Substitutions in a nanobody directed at a phage protein

The target is a phage protein from Gammaproteobacteria, or possibly one domain of it: MNKNLQKTADQLQQWLTAKGYEVRTSQICHTPLLAVTGPLPSEMKARAVLSRECLAGVVREVALVRFGGCVLHWRQ

The starting nanobody, numbered sequentially along its chain: QVQLQESGGGLVQAGSSLRLACAATGSNFSSYDLGWYRQAPGKQRGMVAIIYSDGSTKYADSVKGRFTISRDNAKNTVYLQMNSLKPEDTATYYCHADKLTIVGDDVDISSYWGQGTQVTVSS

Folding the sequences together gives this model.
């Protein structure tokens, strides 16, 4: 487990918030999760795992990006 | 290292235009995202406009259609053309530059702010 996970999560939240993204933070089993609304930034594209999710009949594209144990979840 | 110098602020009447400029010093400015932010007394600093390194732009809803951000990488300068100014645009305007660098599972975020330039719009 990366012992600077919260620092990385804080840095990314600050960066995304400054750029006008909506960012919600949480923790699951001591792992930071950033839920981001908006398009995937170009800096993240090479690192992203793209998929689709279906919740309550609604299909949407999602992107997941990891920085060690820190997870960003883009819902577009 | 990037250093930022704003210019072009002043006192103008409503309906007027102003053009802000921010000159950056550094060896490679083209890879940075650049932006304008503003802060009125008693309010939090808020995003006005961003121009990304790929040339795409983003605007706050309150300025769409009136303000235009642009960049000149050869001159290391970002501009904000402000048209149809309103008293509620009165604020200190700050230039901002940032760059995200990813190394393995770590990030490095370089973030620089200018000193600010005052824009005052009288009715």
């Amino acid at each position: 487990m990366n012992k600077n996970l919260q620092k990385t999560a804080d840095q990314l939240q600050q960066w995304l918030t400054a750029k006008g993204y909506e960012v919600r933070t949480s923790q699951i089993c001591h792992t930071p999760l950033l839920a981001v609304t908006g398009p995937l930034p170009s800096e993240m594209k090479a690192r992203a795992v793209l998929s689709r999710e279906c919740l309550a009949g609604v299909v949407r594209e999602v992107a997941l990006v990891r920085f060690g144990g820190c997870v960003l979840h883009w819902r577009q | 290292q990037v250093q930022l110098q704003e210019s072009g602020g002043g006192l103008v009447q409503a309906g007027s235009s102003l053009r802000l400029a921010c000159a950056a010093t550094g060896s490679n400015f083209s890879s940075y995202d650049l932006g304008w932010y503003r802060q009125a007394p008693g309010k939090q600093r808020g995003m006005v406009a961003i121009i990304y390194s790929d040339g795409s732009t983003k605007y706050a809803d309150s300025v769409k259609g009136r303000f235009t951000i642009s960049r000149d990488n050869a001159k290391n300068t970002v501009y904000l053309q402000m048209n149809s100014l309103k008293p509620e645009d009165t604020a200190t305007y700050y230039c901002h530059a940032d760059k995200l660098t990813i190394v393995g599972d770590d990030v490095d975020i370089s973030s620089y702010w200018g000193q600010g330039t005052q824009v005052t719009v009288s009715s």

All structures and binding effects described here are computed, and none has been measured.

The first design is p.Leu100Tyr + p.Ile102Tyr, both in the binder's CDR3. Leu100 rests against target Trp15 and Glu43, and Ile102 against target Phe67. Our calculations indicate that the pair disfavors complex formation. No reliable binding mode emerges, so the idea that the rings are too bulky remains a guess. The starting nanobody stays as the template.

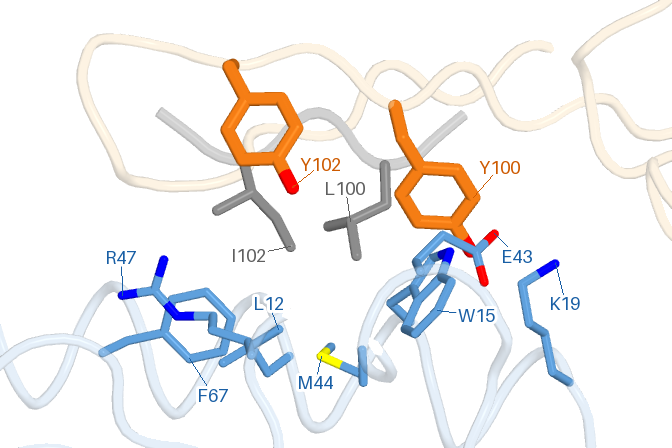
p.Leu100Tyr + p.Ile102Tyr laid onto the template's pose near target Trp15, Glu43 and Phe67, with old side chains gray, new ones orange and target residues blue. These views use one predicted model apiece and draw its polar contacts as dashes; some don't hold up in repeat predictions, and the text doesn't count them.

Next, p.Gly104Asp + p.Asp105Tyr alters the middle of CDR3. The Gly104 backbone hydrogen-bonds to target Arg47, while Asp105 forms a salt bridge with that arginine, touches Phe67 and Gly68, and hydrogen-bonds to the Gly68 backbone. On this prediction, the pair would make binding weaker. The model cannot place the binder with confidence. Moving the carboxylate one position and losing glycine's flexibility may disturb the pairing with Arg47. The template is unchanged.

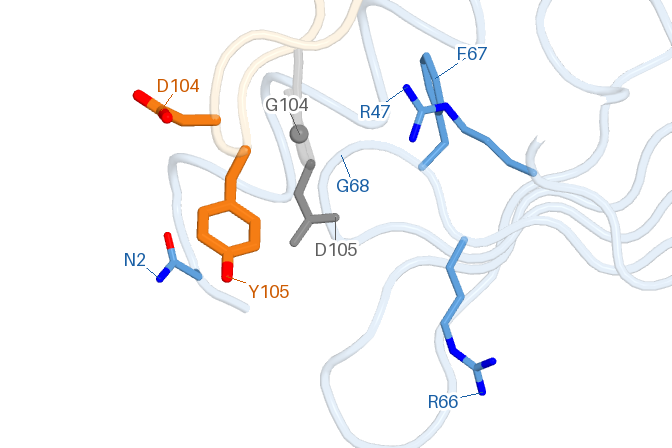
p.Gly104Asp + p.Asp105Tyr near target Arg47, Phe67 and Gly68.

In p.Ile102Glu + p.Ile109Val, the outgoing CDR3 isoleucines touch target Phe67 (from 102) and Gln11 and Trp15 (from 109). The predicted consequence of this pair is that binding improves. Glu102 stays against Phe67 and takes on the role Asp105 had, pairing with Arg47 and touching and hydrogen-bonding to Gly68. Val109 keeps Trp15. The pose shifts: binder Tyr37 loses its bond to the target's Ala18 backbone, while binder Met47 reaches Lys19 and Tyr52 reaches Tyr21 and Pro41. Glutamate plausibly suits a site offering both a positive charge and a nonpolar surface, though its share is not isolated. This design becomes the template.

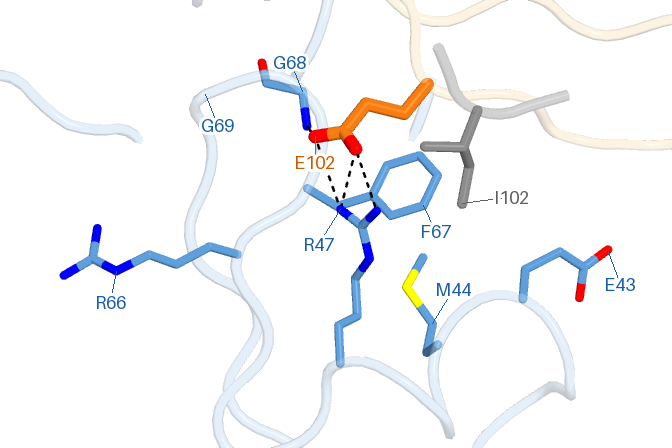
p.Ile102Glu near target Arg47, Phe67 and Gly68.

In CDR2, p.Ser53Arg + p.Ser56Tyr replaces serines that hydrogen-bond to target Ser42 and Lys45, respectively. Computed for this pair: weaker binding to the target. Arg53 only grazes Ser42 and Glu43, and Tyr56 lies against Pro39. Binder Asp54 gains a hydrogen bond to Ser42, but that apparently does not make up for the short polar links given up. Neither substitution is kept.

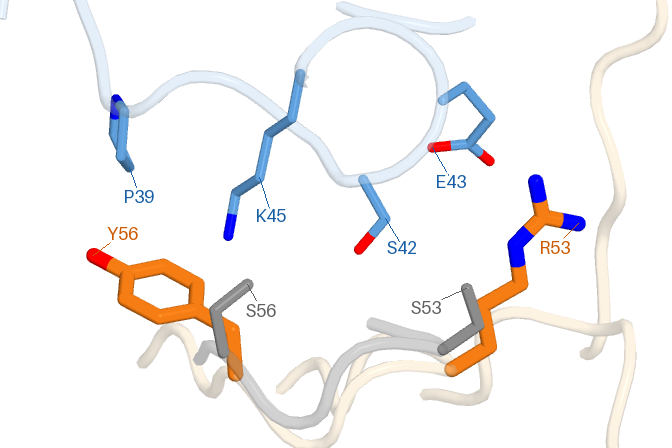
p.Ser53Arg + p.Ser56Tyr near target Pro39, Ser42, Glu43 and Lys45.

The design p.Asp33Ser + p.Asp98Arg changes aspartates in CDR1 and CDR3. Both form salt bridges with target Lys19 and lie near the like-charged Glu43, and Asp98 also hydrogen-bonds to Trp15. Our calculations indicate that the pair strongly disfavors complex formation. No dependable pose is found. Lys19 would lose these acidic partners and face a positive charge, which probably outweighs any relief of repulsion from Glu43. The template stands.

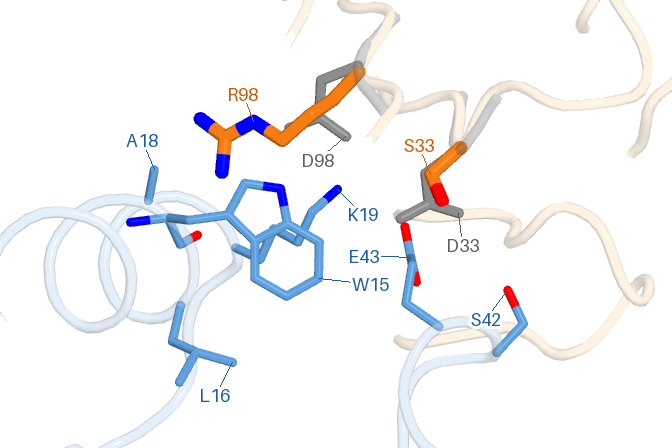
p.Asp33Ser + p.Asp98Arg laid onto the template's pose near target Trp15, Lys19 and Glu43.

With p.Tyr52Asn + p.Glu102Tyr, the binder gives up a CDR2 tyrosine that bonds to target Tyr21 and covers Pro41, and the glutamate at Arg47, Phe67 and Gly68. On this prediction, binding would be weaker. Asn52 just brushes Lys19. Tyr102 lies against Arg47 and Phe67 and bonds to the Glu43 backbone, but has no charge to offer. The pose shifts, with binder Asp105 returning to Arg47 and CDR2 losing links to Ser42 and Lys45. Either the lost ring or the lost charge could be responsible, and both substitutions are dropped.

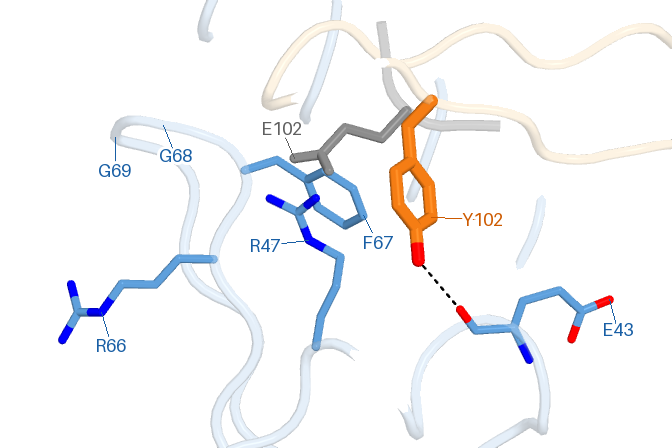
p.Glu102Tyr near target Glu43, Arg47 and Phe67.

The next design is p.Tyr52Phe + p.Asp106Thr. Tyr52 contacts target Tyr21 and Pro41, while Asp106 in CDR3 only skims target Asn4, Thr8 and Gly68. The predicted consequence here is that binding improves. Phe52 keeps Pro41 without the hydrogen bond to Tyr21, and Thr106 remains peripheral. The ring seems to matter more than its hydroxyl, but the contacts do not explain the gain. Both substitutions enter the template.

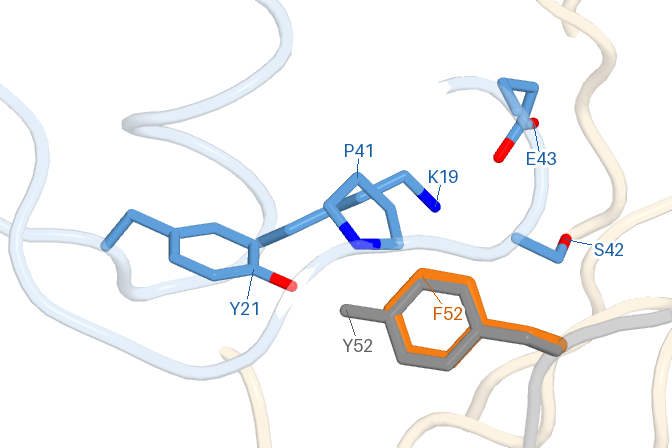
p.Tyr52Phe near target Tyr21 and Pro41.

In p.Asp98Gln + p.Val109Leu, both original residues meet target Trp15, Asp98 by a hydrogen bond and Val109 by nonpolar contact. Asp98 also pairs with Lys19 and sits near Glu43. Computed for this pair: much weaker binding. The complex has no trustworthy geometry. Glutamine can hydrogen-bond but cannot balance a lysine's charge, which makes position 98 the likelier cause. The template is retained.

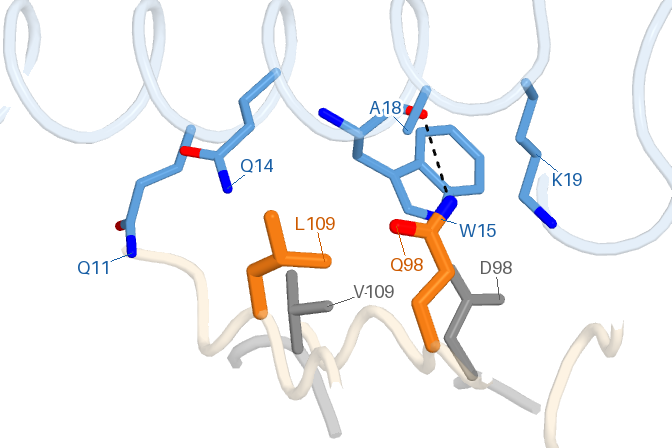
p.Asp98Gln + p.Val109Leu near target Gln11, Trp15 and Lys19.

The design p.Phe52Arg + p.Thr106Gly replaces the ring on target Pro41 and a threonine at the fringe of target Thr8 and Gly68. Our calculations indicate that the pair strongly disfavors complex formation. Arg52 hydrogen-bonds to Tyr21 but leaves Pro41, and binder Ser53 loses its bond to Ser42. Gly106 makes only glancing contact. A polar bond appears to be a poor exchange for a ring against proline, though glycine may also loosen CDR3. Neither is adopted.

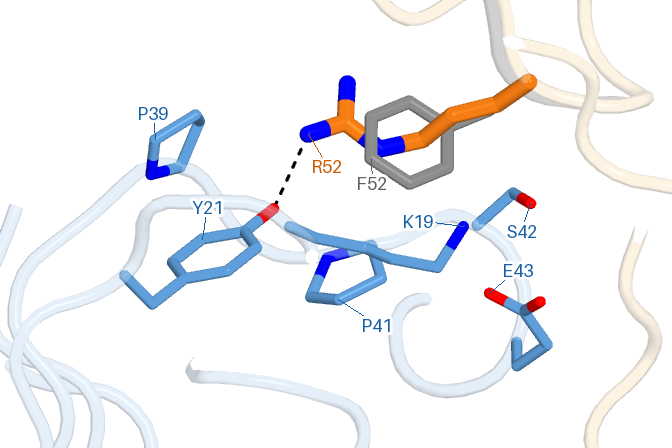
p.Phe52Arg near target Tyr21, Pro41 and Ser42.

In p.Phe52Met + p.Leu100Ala, the same phenylalanine on target Pro41 is replaced along with a leucine that now touches target Leu12, Trp15, Glu43 and Phe67. On this prediction, binding would be much weaker. Met52 lies against Lys45 instead of Pro41, and Ala100 retains only Trp15 and Phe67. Both sites give up nonpolar contact, so this design alone cannot say which loss matters. The template is unchanged.

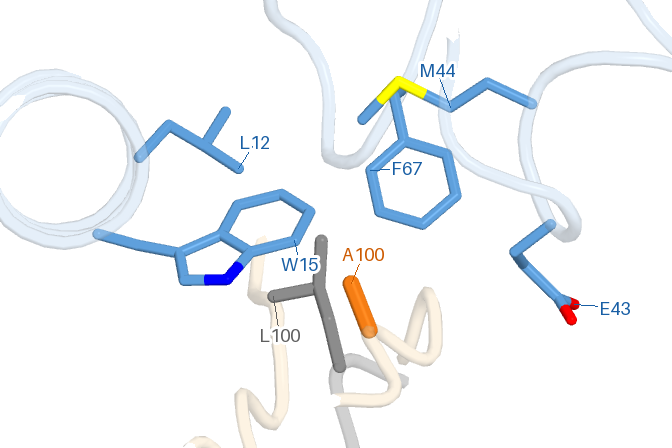
p.Leu100Ala near target Leu12, Trp15, Glu43 and Phe67.

Next comes p.Glu102Arg + p.Val107Pro in CDR3. Glu102 pairs with target Arg47 and contacts Phe67 and Gly68, while Val107 nestles among target Thr8, Gln11, Leu12 and Phe67. The predicted consequence is that binding worsens sharply. Arg102 still touches Phe67 but puts a positive charge beside Arg47. Pro107 loses Leu12, as does binder Leu100, and the Asp105 backbone loses a bond to Thr8. Charge repulsion and a constrained loop are both plausible causes. Both substitutions are discarded.

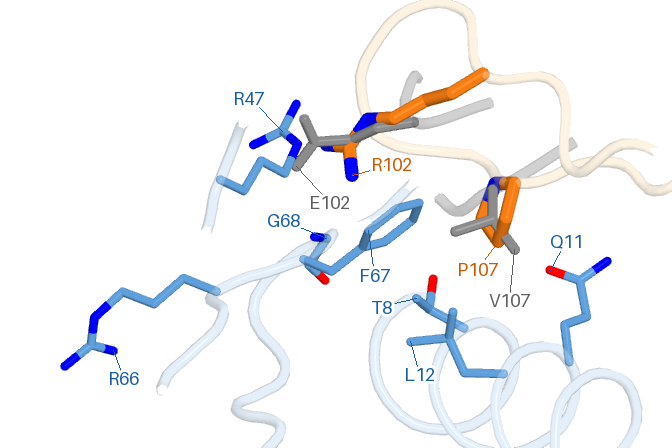
p.Glu102Arg + p.Val107Pro near target Thr8, Leu12, Arg47 and Phe67.

The design p.Asp54Tyr + p.Leu100Ala changes a CDR2 aspartate that touches target Ser42 and pairs with Lys45, plus the leucine among target Leu12, Trp15, Glu43 and Phe67. Computed for this pair: tighter binding to the target. Tyr54 lies along Leu40, Ser42 and Lys45 and hydrogen-bonds to the Leu40 backbone, while Ala100 keeps Trp15 and Phe67. Binder Asp33 trades its Lys19 salt bridge for hydrogen bonds to Ser42, Phe52 reaches Pro39, and neither Asp33 nor Asp98 remains close to Glu43. A closer fit along this target segment likely explains the gain. Since Ala100 is tolerated here, Met52 looks the likelier cause of the earlier loss. This design becomes the template.

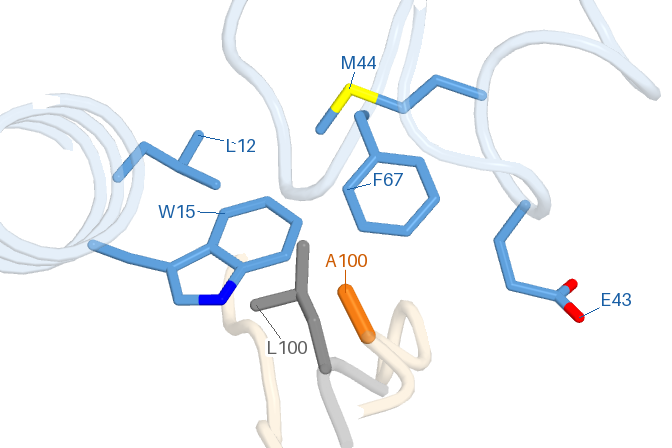
p.Leu100Ala among target Leu12, Trp15, Glu43 and Phe67.

In p.Asp105Tyr + p.Val109Leu, the aspartate now touches target Leu5 and bonds through its backbone to Thr8, and the valine rests on target Trp15. Our calculations indicate that the pair is about neutral toward complex formation. Tyr105 keeps those contacts and adds Gly69, while Leu109 adds Gln11. With Glu102 serving Arg47, the charge at 105 seems dispensable. Tolerance of Leu109 also points to Gln98 as the earlier problem. The template stays as it is.

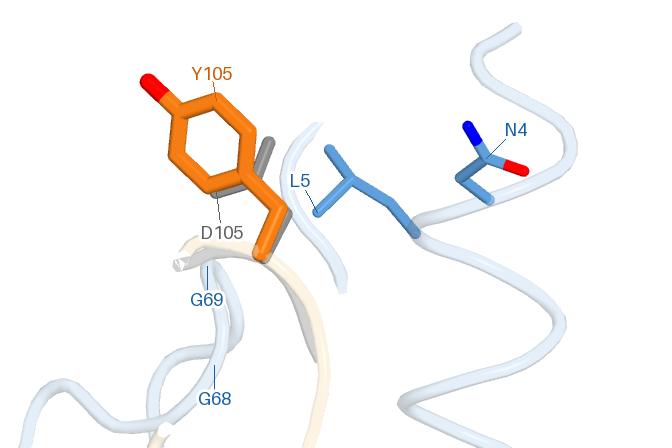
p.Asp105Tyr near target Leu5 and Gly69.

With p.Asp33Tyr + p.Val107Ile, the binder replaces the aspartate bonded to the side chain and backbone of target Ser42, and the valine that touches target Thr8, Leu12 and Phe67 and bonds through its backbone to Gln11. On this prediction, binding would be much weaker. Tyr33 spreads over Trp15, Lys19, Pro41 and Glu43, bonding to Glu43 instead of Ser42. Ile107 retains similar neighbors. However, binder Phe52 loses Pro39 and Leu40, and Tyr54 loses its Leu40 hydrogen bond, suggesting that the large ring at 33 displaces CDR2. Neither substitution is kept.

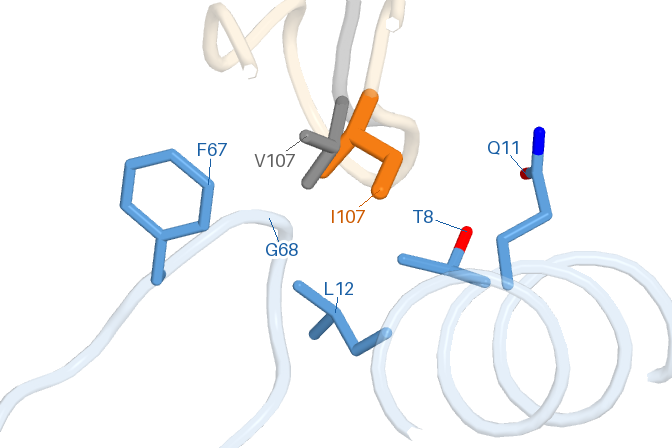
p.Val107Ile near target Thr8, Gln11, Leu12 and Phe67.

The design p.Asp33Ser + p.Phe52Leu again changes the partner of target Ser42, this time with the ring that covers target Pro39, Leu40 and Pro41. The predicted consequence is that binding worsens greatly. No credible pose results. Serine may be too short to keep the hydrogen bonds, and leucine lacks a flat aromatic face, but their effects cannot be separated. The template stands.

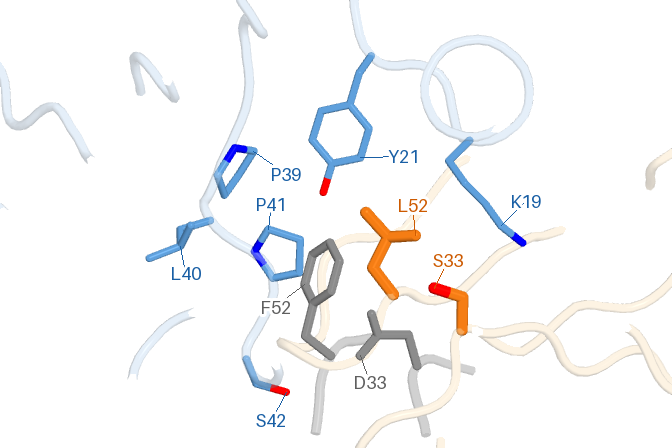
p.Asp33Ser + p.Phe52Leu near target Pro39, Leu40, Pro41 and Ser42.

In p.Tyr54Asp + p.Thr106Arg, the tyrosine along target Leu40, Ser42 and Lys45 reverts to aspartate, and a threonine skimming target Asn4, Thr8 and Gly68 becomes arginine. Computed for this pair: much weaker binding. Asp54 regains the Lys45 salt bridge but leaves Leu40, as does binder Phe52. Asp33 returns to Lys19 and the vicinity of Glu43, and binder Lys99 loses its salt bridge to Glu43. Because Arg106 hardly meets the target, this supports Tyr54 as the source of the earlier gain, without proving it. The template keeps Tyr54 and Thr106.

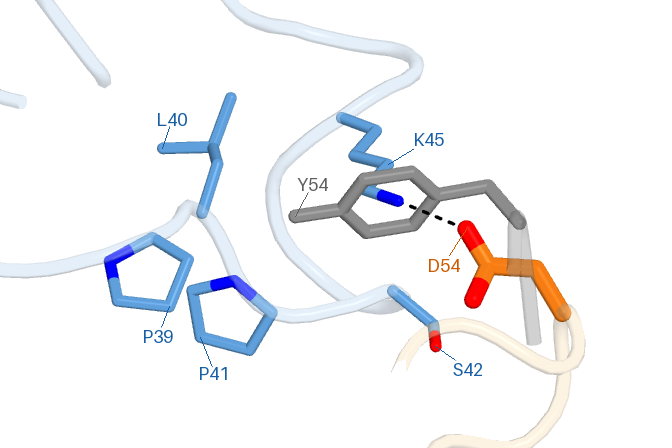
p.Tyr54Asp near target Leu40, Ser42 and Lys45.

In CDR3, p.Thr101Ile + p.Val109Met replaces a threonine that grazes target Phe67 and the valine on target Trp15. Our calculations indicate that the pair is essentially neutral toward complex formation. Ile101 remains marginal, and Met109 adds Leu12 while keeping Trp15. Binder Val107 loses its backbone bond to Gln11 but still touches it. Extra nonpolar bulk seems to buy little here, and the template is unchanged.

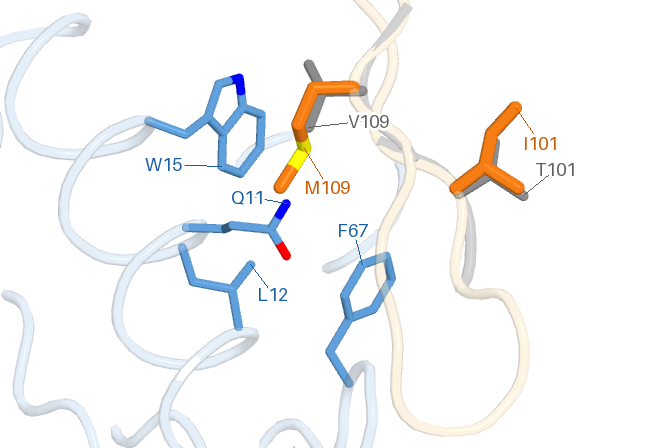
p.Thr101Ile + p.Val109Met near target Leu12, Trp15 and Phe67.

The design p.Ser53Asn + p.Thr106Ile changes a serine whose backbone and side chain hydrogen-bond to target Ser42, and the threonine at the edge of target Asn4, Thr8 and Gly68. On this prediction, binding would be about the same. Asn53 preserves the hydrogen bonds, while Ile106 makes no lasting contact. A small polar residue apparently suffices at 53. The template is retained.

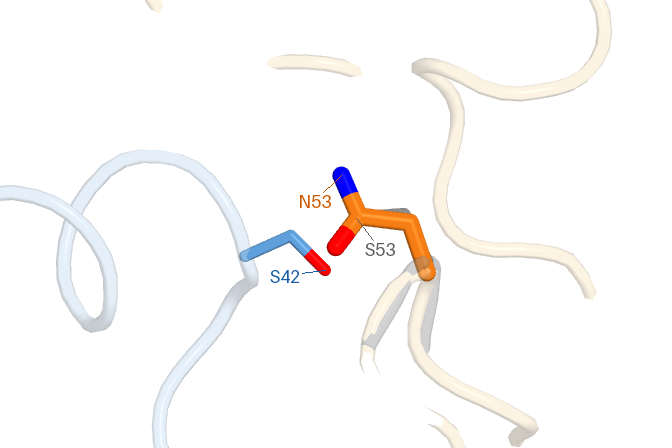
p.Ser53Asn beside target Ser42.

The best design overall carries p.Tyr52Phe + p.Asp54Tyr + p.Leu100Ala + p.Ile102Glu + p.Asp106Thr + p.Ile109Val. It is predicted to bind far better than the starting nanobody, with a confidently modelled interface.

Its sequence is: QVQLQESGGGLVQAGSSLRLACAATGSNFSSYDLGWYRQAPGKQRGMVAIIFSYGSTKYADSVKGRFTISRDNAKNTVYLQMNSLKPEDTATYYCHADKATEVGDTVDVSSYWGQGTQVTVSS

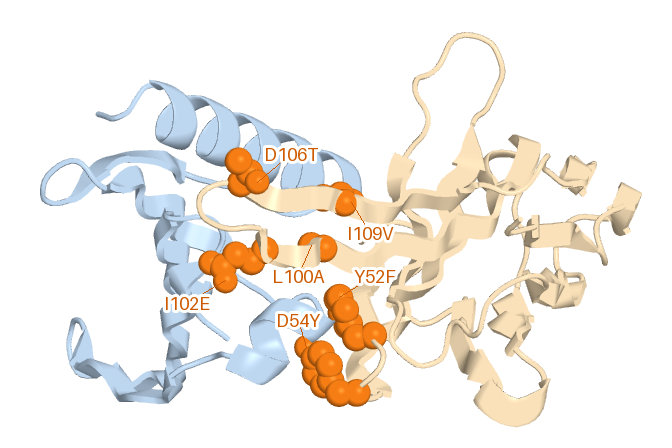
The whole final complex, with the target pale blue, the binder pale orange and side chains that differ from the start as orange spheres.

The predictions favor a binder that covers the target's Pro39 to Lys45 segment with aromatic rings and short polar side chains. That means phenylalanine at binder position 52, tyrosine at 54, and aspartate at 33 with serine or asparagine at 53 to hydrogen-bond to target Ser42. They also favor acids at 98, facing target Lys19 and Trp15, and at 102, facing Arg47 and the Gly68 backbone. Binder Lys99 pairs with target Glu43, and Met47, Ile50 and Lys58 meet the target's Lys19 to Tyr21 stretch, though none of these binder positions was varied.

Against the target surface formed by Leu12, Trp15 and Phe67, modest nonpolar side chains suffice in the models: alanine at binder position 100, valine at 107, and valine, leucine or methionine at 109. Positions 101 and 106 contribute little direct contact, and 105 accepts tyrosine in the final pose. The predictions argue against removing or reversing the charge at 98 or 102, losing the ring at 52 or 54, placing serine or tyrosine at 33, and putting arginine at 53 or proline at 107. Because every design changes two residues, each of these single-position preferences is an inference.